# An antibody Fv against a glycosyltransferase domain

The starting design is an antibody Fv set against a largely helical face of a glycosyltransferase 2-like domain-containing protein from Methyloceanibacter stevinii. Every structure and binding outcome here is predicted by computer, and none is measured.

Target: MSTGDYVFYLDSDNRWHENFLHAMITYMNACNLSCAYSALDARDDSDERRFIRGREFDWLLCLEGNYIDLNAFGHRTDAVGAHDYFDEDLKRLVDWDFILSLTAKNRTAYAPFMGVIYYCGDGGERITLTQYQGAELENVQEIIRARHRRLNPTGRSEPSDGCNWQALLDDYLASCE

Starting design: VH: QVQLVQSGAELKKPGSSVKVSCKASGYDFTINRMNWVKQAPGQGLEWIGRINPQYDVTHYNQDFKDKATLTVDKSTNTAYMELSSLRSEDTAVYYCARSFLESLADWGQGTLVTVSS VL: DIQMTQSPSTLSASVGDRVTITCKASENIDDDLSWYQQKPGKAPKLLIYGASNLHTGVPSRFSGSGSGTDFTLTISSLQPDDFATYYCGQSKSNVRTFGQGTKVEVK

A model of the two together, with the target as the first chain:
């Protein structure tokens, strides 16, 4: 998962599209990004698309609810500070907590390409929620929201304006000989 | 752009029930919690409750826990509020409102429910 | 439940006036306080979140301040569009509550 200067994550039952790492690293270098994430294609056991997850980075929106999947997320090795870690005491939603911590203080942008196929079905993290499991997950959400509101009370993250996947692609196309 | 479009006005008899819908667009419906707010004629705002569409968890104002039932249909991005055992004091405009960082950032246009003998 | 008390209930003002509305919570709510504006026949609009942060598109003549139990909404120079009813609302508790409202009307 590590490439020396970059760290990427993949669960055993999901997969990256063929050029995911190259595209992400190229994007992060070109835009001087410390963190980036791609779109995710969530599919069922019949390989039918259930939903797409991906939108422009907005730390406050992400604090409301996670839309960045760790399988689609990458960061520079030096983006991790002393207080950025996977807090296993949470038991659930640990990835979201880590992503919020890291992206609050690092230049982060969305790469609008389909980087990940996530299967919701037969061997993955399929969860049939009971009433009790839903309430427990919401309690962890509230803990995470309260934590990060206190750690980043302004809700500001490092600006990434001028860093745009579409603009890079458009410049490339405009320069074709 | 976030939009919340509510169902039309309702005229109901005492003792009946009503189900008000709130169709959401312009955001991922599962991320934000949906709130419902009552405003009786000439009165202020009264929070009824909220539902977390991701986990199907509800929180109610104690005054409404035997009156209102909040549900969602994730396949249609629609939140519902059902009011039971309607009485004249239930006559009000009812709003749905999307949470953003614990604030009510986006509001539906409101649904007038009139309960009259 | 956390009670929210606004004052004044009604305020008469002229265009150009500095308007101040206060909101008091029955217990500490940190900065978990929002301000809303409502015009007759319309849904409320969010003005201020987290006690002092302007919501997107809200004119800079609006400002919020306070923490703990005492909060203030200020309109630095009242405009014709600002005649409306204003509500504070707390989000510290899972059970949200609003102040009773402050109507700002033409003097």
């Amino acid at each position: 998962m590590s490439t020396g200067d970059y760290v990427f994550y993949l669960d055993s039952d999901n997969r990256w599209h063929e050029n995911f790492l190259h595209a992400m690293i190229t994007y992060m270098n070109a835009c001087n990004l410390s963190c980036a994430y791609s779109a995710l294609d969530a599919r069922d056991d019949s390989d039918e698309r259930r939903f797409i997850r991906g939108r422009e980075f907005d730390w406050l929106l992400c604090l409301e609810g996670n839309y960045i999947d760790l399988n689609a997320f990458g960061h520079r090795t030096d983006a991790v500070g002393a207080h950025d870690y996977f807090d296993e005491d949470l038991k659930r939603l640990v990835d979201w907590d880590f992503i919020l911590s890291l992206t609050a203080k690092n230049r982060t942008a969305y790469a609008p390409f389909m980087g990940v196929i996530y299967y919701c079905g037969d061997g993955g993290e399929r969860i049939t929620l009971t009433q009790y499991q839903g309430a427990e997950l919401e309690n962890v959400q509230e803990i995470i929201r309260a934590r990060h509101r206190r750690l980043n009370p302004t809700g500001r993250s490092e600006p990434s304006d001028g860093c745009n996947w579409q603009a890079l692609l458009d410049d490339y196309l405009a320069s074709c000989e | 752009q976030v939009q919340l479009v509510q169902s039309g006005a309702e005229l109901k008899k005492p003792g009946s029930s009503v189900k008000v819908s709130c169709k959401a667009s312009g955001y991922d419906f599962t991320i934000n919690r949906m709130n419902w707010v009552k405003q009786a004629p000439g009165q202020g705002l009264e929070w009824i409750g909220r539902i977390n569409p991701q986990y199907d968890v509800t929180h109610y104002n104690q005054d409404f826990k035997d009156k209102a039932t909040l549900t969602v249909d994730k396949s249609t991005n629609t939140a519902y509020m059902e009011l039971s055992s309607l009485r004249s004091e239930d006559t009000a405009v009812y709003y749905c409102a999307r949470s953003f960082l614990e604030s009510l950032a986006d509001w539906g246009q409101g649904t007038l429910v009139t309960v009259s003998s | 439940d956390i009670q929210m008390t606004q004052s004044p209930s009604t305020l008469s003002a002229s265009v150009g006036d500095r308007v101040t509305i206060t909101c008091k919570a029955s217990e500490n709510i940190d900065d978990d306080l929002s301000w809303y504006q409502q015009k007759p026949g319309k849904a409320p609009k969010l003005l201020i979140y987290g006690a002092s942060n302007l919501h997107t598109g809200v004119p800079s003549r609006f400002s919020g301040s306070g923490s703990g139990t005492d909060f203030t909404l200020t309109i630095s120079s009242l405009q014709p569009d600002d005649f409306a009813t204003y509500y504070c609302g707390q989000s510290k508790s899972n059970v949200r509550t609003f102040g009773q409202g402050t109507k700002v009307e033409v003097k």

H: and L: mark the heavy and light chains, each numbered sequentially; target residues have no prefix.

CDR-H3 rests on Leu60, Leu61 and Leu63. CDR-H1 lies along Glu64, Gly65 and Tyr67, while CDR-H2 covers the helix from Gly134 to Glu142. H:Arg33 forms salt bridges with Glu64 and Glu142, and L:Asp32 with Arg149.

## CDR-H3 and the leucine patch

Problem: H:Ser99 grazes Glu64, and H:Leu101 lies against Leu60 and Leu63, its backbone hydrogen-bonded to Glu64. What do H:Ser99→Gly and H:Leu101→Ile do together?

Solution: The pair is predicted to be neutral, so the working design, the best so far, stays unchanged. Isoleucine keeps only Leu60, but H:Ile31 reaches Leu61 and H:Glu102 reaches Arg149, perhaps compensating.

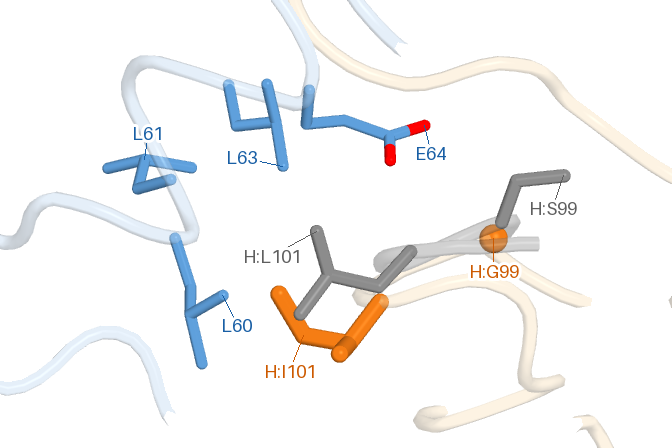
H:Leu101→Ile and H:Ser99→Gly near Leu60, Leu63 and Glu64, with old side chains gray, new ones orange and target residues blue. These views use one predicted model apiece and draw its polar contacts as dashes; only those that persist from model to model count as bonds in the text.

Problem: H:Phe100 covers Leu60 and Leu61. How does H:Phe100→Ser fare?

Solution: Predicted affinity falls, and the variant cannot be placed reliably. A small polar side chain probably leaves these leucines uncovered.

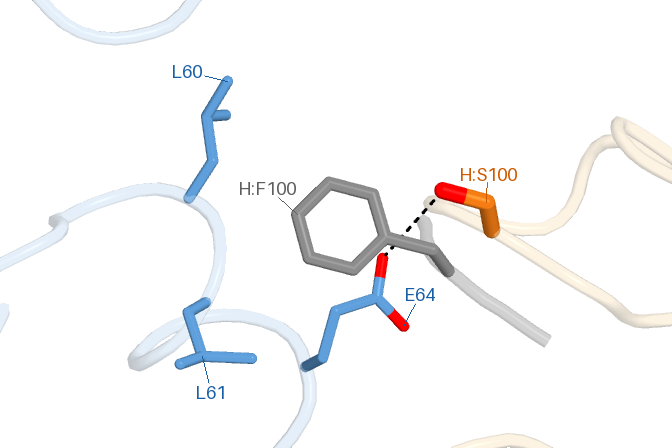
H:Phe100→Ser beside Leu60, Leu61 and Glu64.

## CDR-H1 and its neighbors

Problem: H:Asp28 just brushes Arg55. What happens when H:Asp28→Gln removes its charge?

Solution: The predicted effect is negligible, and the mutation is not kept. Glutamine settles against Arg53 and H:Ile31 gains Leu61, while H:Arg50 loses a salt bridge to Glu142. The negative charge seems dispensable in this design.

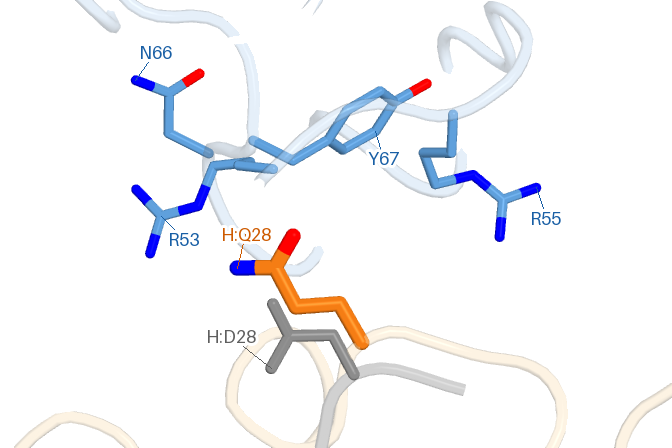
H:Asp28→Gln with Arg53, Arg55 and Tyr67.

Problem: What if H:Asp28→Lys instead reverses the charge near Arg55?

Solution: This is predicted to be strongly deleterious, and no dependable pose emerges. Since glutamine is tolerated, repulsion from Arg53 and Arg55 is the likely cause.

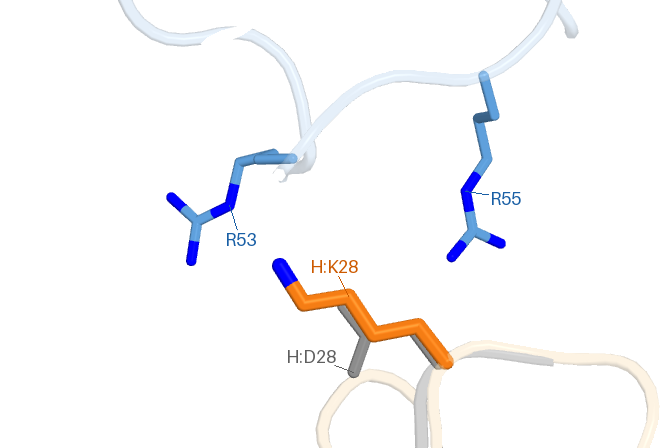
H:Asp28→Lys, overlaid on the earlier pose, with Arg53 and Arg55.

Problem: H:Ile31 sits against Glu64, Gly65 and Tyr67, and the framework residue L:Tyr49 skims Leu60. What follows from H:Ile31→Glu with L:Tyr49→Trp?

Solution: Predicted affinity falls sharply, leaving the binding geometry uncertain. Glutamate may repel Glu64, or tryptophan may crowd Leu60; this round cannot separate them.

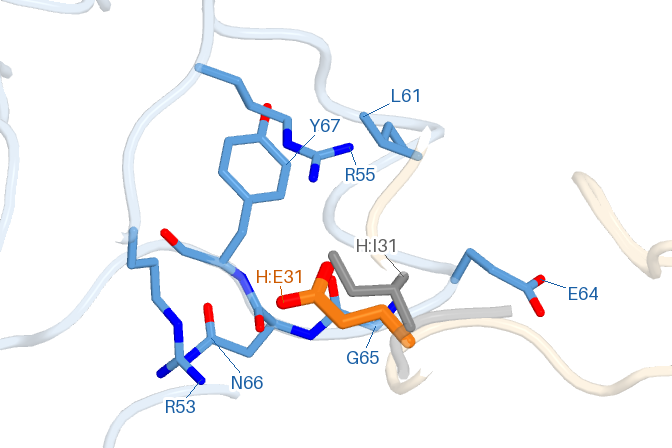
H:Ile31→Glu, overlaid on the earlier pose, near Glu64, Gly65 and Tyr67.

## The CDR3 loops and CDR-H2

Problem: H:Leu101 contacts Leu60, Leu63 and Glu64. How does H:Leu101→Arg change matters?

Solution: The predicted effect is negative. Arginine retains Leu60 and the backbone hydrogen bond, but gives up Leu63 and forms no salt bridge with Glu64. L:Asp32 also loses Arg149. A charged tip probably suits this greasy patch poorly.

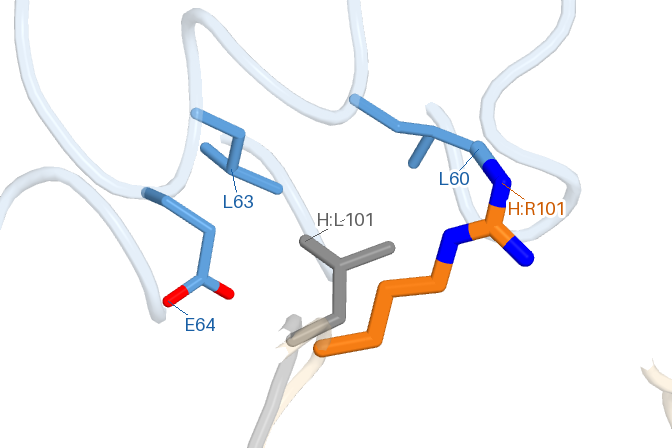
H:Leu101→Arg with Leu60, Leu63 and Glu64.

Problem: L:Ser93, in CDR-L3, has no stable contact with the target. Does L:Ser93→Asp matter?

Solution: It is predicted to be beneficial and enters the working design. Aspartate makes no steady contact either. H:Glu102 no longer sits near the like-charged Glu142, while H:Arg50 loses its bridge to that residue. Long-range attraction to the target's arginines is conceivable, but the contacts do not explain the gain.

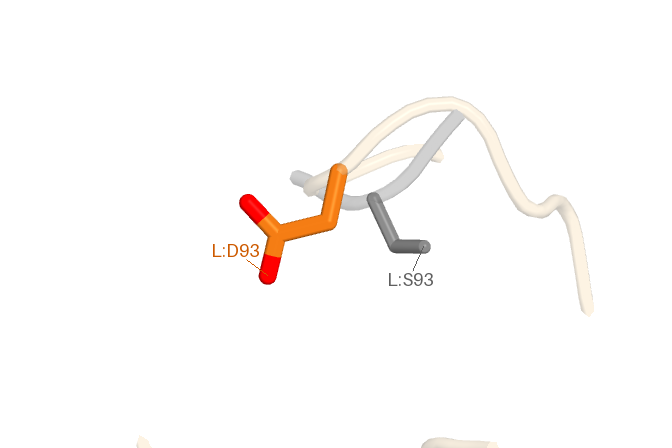
L:Ser93→Asp, with no target residue near enough to draw.

Problem: H:Tyr55 lies on Gly134, Leu137, Glu138 and Gln141, and H:Leu101 on Leu60, Leu63 and Glu64. What comes of H:Tyr55→Phe with H:Leu101→Tyr?

Solution: Predicted affinity rises, and both are carried forward. H:Phe55 keeps the old contacts and adds Leu129. H:Tyr101 holds both leucines and extends to Arg149 and Pro153, hydrogen-bonding to their backbones. H:Arg50 regains Glu142, though H:Phe100 loses Leu61. Either ring's added contacts could account for the improvement.

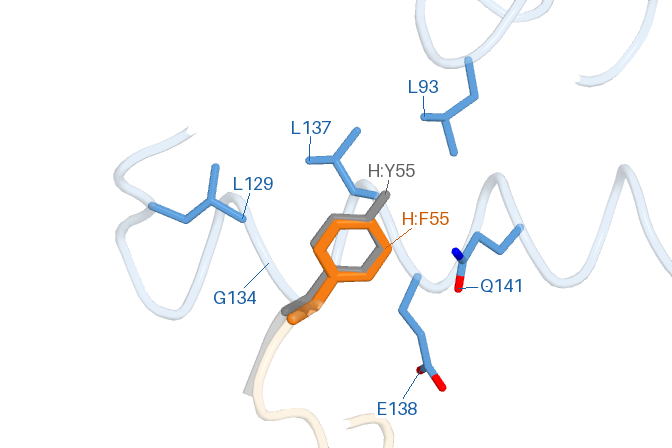
H:Tyr55→Phe among Leu129, Gly134, Leu137, Glu138 and Gln141.

Problem: H:Arg50 now pairs with Glu142, and L:Tyr49 hydrogen-bonds to the backbone of Thr154. What about H:Arg50→Asn with L:Tyr49→Thr?

Solution: The predicted effect is strongly negative, with no trustworthy pose. Both shorter side chains probably fall short of their partners. The H:Arg50 bridge has lapsed before without harm, so its loss alone may not be the explanation.

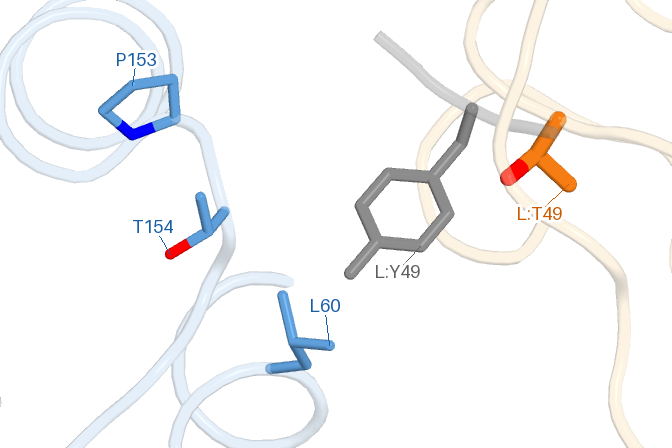
L:Tyr49→Thr near Leu60, Pro153 and Thr154.

## CDR-H1 and CDR-H3 around Glu64

Problem: H:Ile31 touches Gly65 and Tyr67, and H:Asn32 touches Glu64. Where do H:Ile31→Leu and H:Asn32→Phe lead?

Solution: The pair is predicted to be beneficial and joins the working design. H:Leu31 lies against Arg53 and Tyr67, while H:Phe32 spreads across Leu61, Glu64 and Gly65. Broader nonpolar coverage plausibly explains the gain, though neither mutation can claim it alone. The H:Arg50 bridge disappears again.

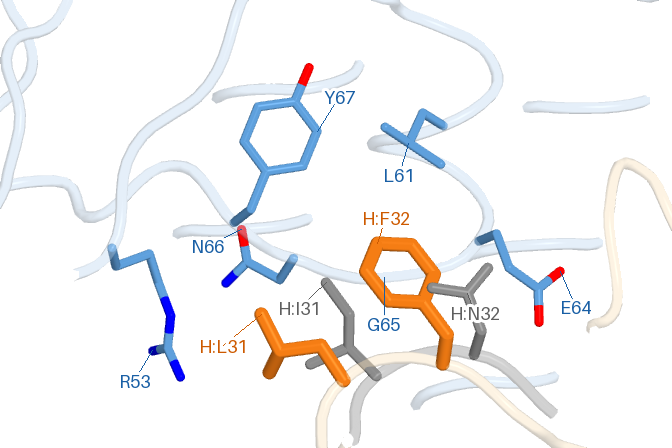
H:Ile31→Leu and H:Asn32→Phe with Arg53, Leu61, Glu64, Gly65 and Tyr67.

Problem: H:Asp28 now forms a salt bridge with Arg53, and H:Phe100 rests on Leu60. What do H:Asp28→Gln and H:Phe100→Glu do here?

Solution: Predicted affinity falls steeply. Glutamine only grazes Arg53 and Tyr67, and glutamate leaves Leu60, barely reaching Glu64. The earlier serine result makes the missing ring a likely culprit, but glutamine may also cost something now that it removes a salt bridge.

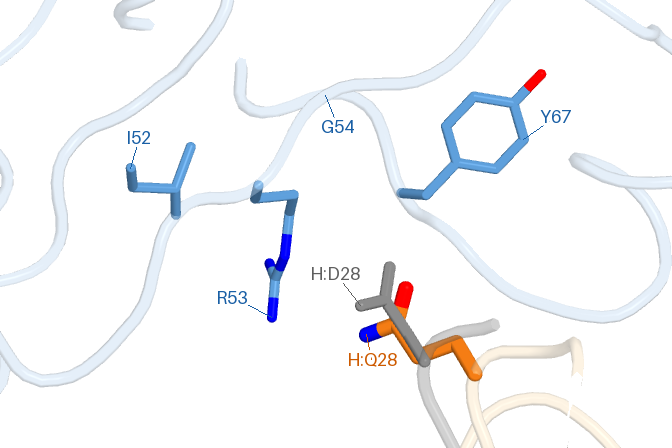
H:Asp28→Gln beside Ile52, Arg53 and Tyr67.

Problem: H:Arg33 bridges Glu64 and Glu142 while lying against Arg145, and L:Asp32 pairs with Arg149. What is the effect of H:Arg33→Lys with L:Asp32→Glu, which preserve both charges?

Solution: They are predicted to be highly deleterious. Lysine keeps only the Glu142 bridge, and L:Glu32 touches Arg149 without an ion pair. A new bridge from H:Glu102 to Arg145 does not make up for this. Side-chain reach and shape apparently matter alongside charge.

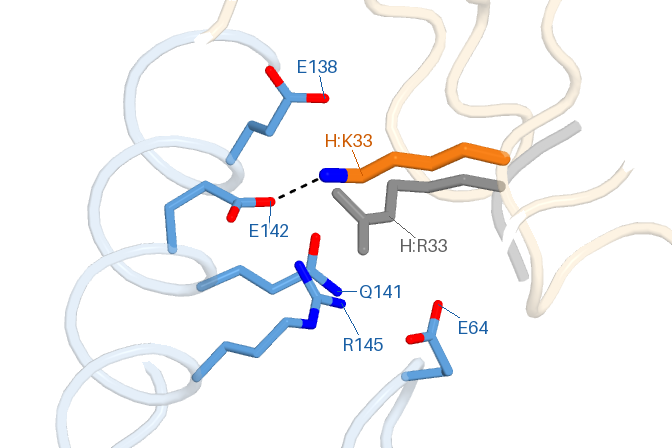
H:Arg33→Lys with Glu64, Glu142 and Arg145.

Problem: H:Glu102 sits near the like charges of Glu64 and Glu142, the partners of H:Arg33. How do H:Arg33→Ser and H:Glu102→Ile fare?

Solution: The predicted effect is again strongly negative. Serine has no lasting contact, and isoleucine merely brushes Arg149. Any relief from repulsion seems outweighed by the lost bridges, even though H:Arg50 picks up Glu138.

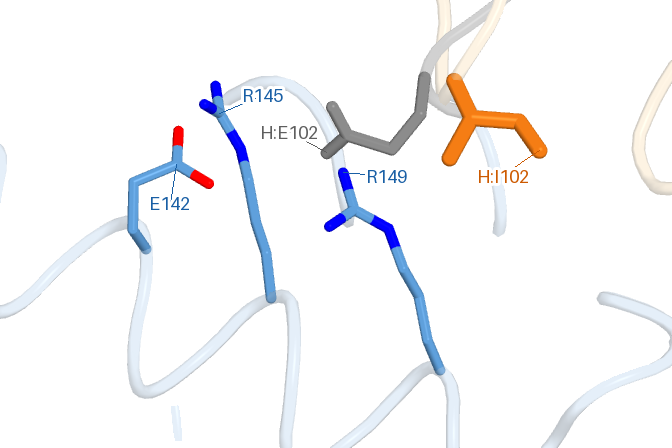
H:Glu102→Ile near Glu142, Arg145 and Arg149.

Problem: H:Tyr101 now contacts Leu60, Leu63 and Arg149. What does H:Tyr101→Glu do?

Solution: Predicted affinity falls a long way. Glutamate loses all three contacts, making only a backbone hydrogen bond to Glu64. As with arginine, a charged side chain appears to be a poor cover for the leucines.

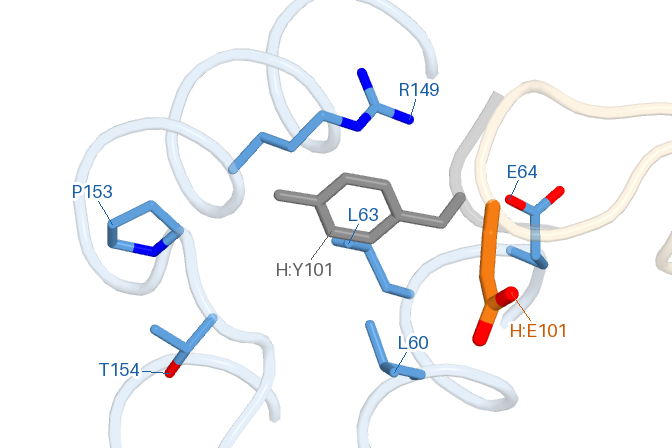
H:Tyr101→Glu with Leu60, Leu63, Glu64 and Arg149.

Problem: H:Leu31 nestles against Arg53 and Tyr67. What follows from H:Leu31→Tyr?

Solution: It is predicted to be deleterious. Tyrosine adds a hydrogen bond to Arg53 and touches Gly65, and L:Asp32 gains a bridge to Arg150, but the Tyr67 contact goes. Both isoleucine and leucine make that contact, so it may be worth more than these additions.

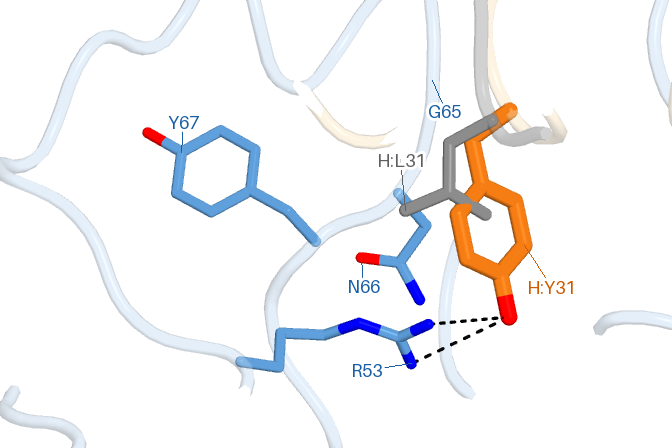
H:Leu31→Tyr with Arg53, Gly65 and Tyr67.

Problem: H:Arg33 links Glu64 and Glu142, yet lies beside the positive Arg145. What does H:Arg33→Asn do alone?

Solution: The predicted effect is large and negative. Asparagine forms neither bridge and only skims Arg145. This single mutation supports the reading suggested by the lysine and serine rounds: arginine's long, forked side chain probably matters because it engages both glutamates.

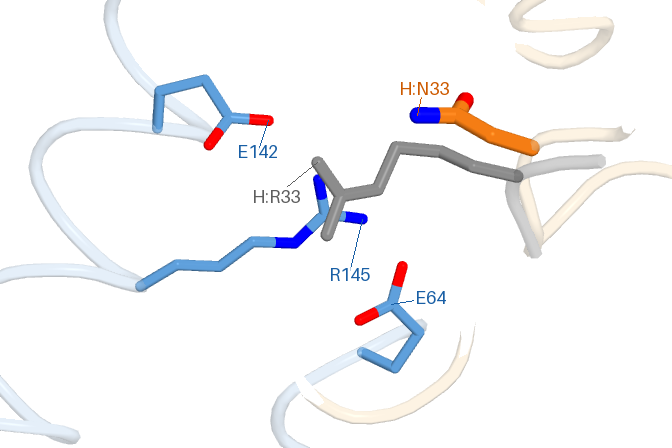
H:Arg33→Asn with Glu64, Glu142 and Arg145.

## The assembled interface

The best design carries H:Ile31→Leu, H:Asn32→Phe, H:Tyr55→Phe, H:Leu101→Tyr and L:Ser93→Asp. Its predicted binding is far better than that of the start, although the modelled interface is only moderately certain.

Final design: VH: QVQLVQSGAELKKPGSSVKVSCKASGYDFTLFRMNWVKQAPGQGLEWIGRINPQFDVTHYNQDFKDKATLTVDKSTNTAYMELSSLRSEDTAVYYCARSFYESLADWGQGTLVTVSS VL: DIQMTQSPSTLSASVGDRVTITCKASENIDDDLSWYQQKPGKAPKLLIYGASNLHTGVPSRFSGSGSGTDFTLTISSLQPDDFATYYCGQSKDNVRTFGQGTKVEVK

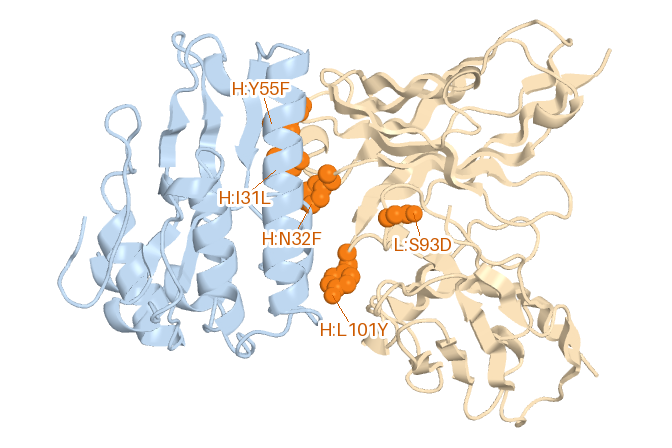
The whole final complex, with the target pale blue, the binder pale orange and the changed side chains as orange spheres.

What does this target want from a binder? The predictions favor H:Arg33 between Glu64 and Glu142, and aromatic cover for the leucine patch: H:Phe100 on Leu60, and H:Tyr101 across Leu60, Leu63 and Arg149. They also favor aliphatic H:Leu31 against Tyr67, H:Phe32 over Leu61 and H:Phe55 beside Leu129 and Leu137, though these three were gained only through paired mutations.

Around this core, the favored design keeps H:Asn52, H:Gln54 and H:His59 hydrogen-bonding to Glu138 or Gln141, none of them tested by mutation. H:Asp28 and L:Asp32 meet Arg53 and Arg149, and L:Asp93 helps without direct contact.

The predictions argue against a positive charge at H:28, tyrosine at H:31, small polar or charged side chains on the leucine patch, and replacing H:Arg33. Every round that altered L:Tyr49 or H:Arg50 also fared badly, so both are safer retained, although neither was tested alone.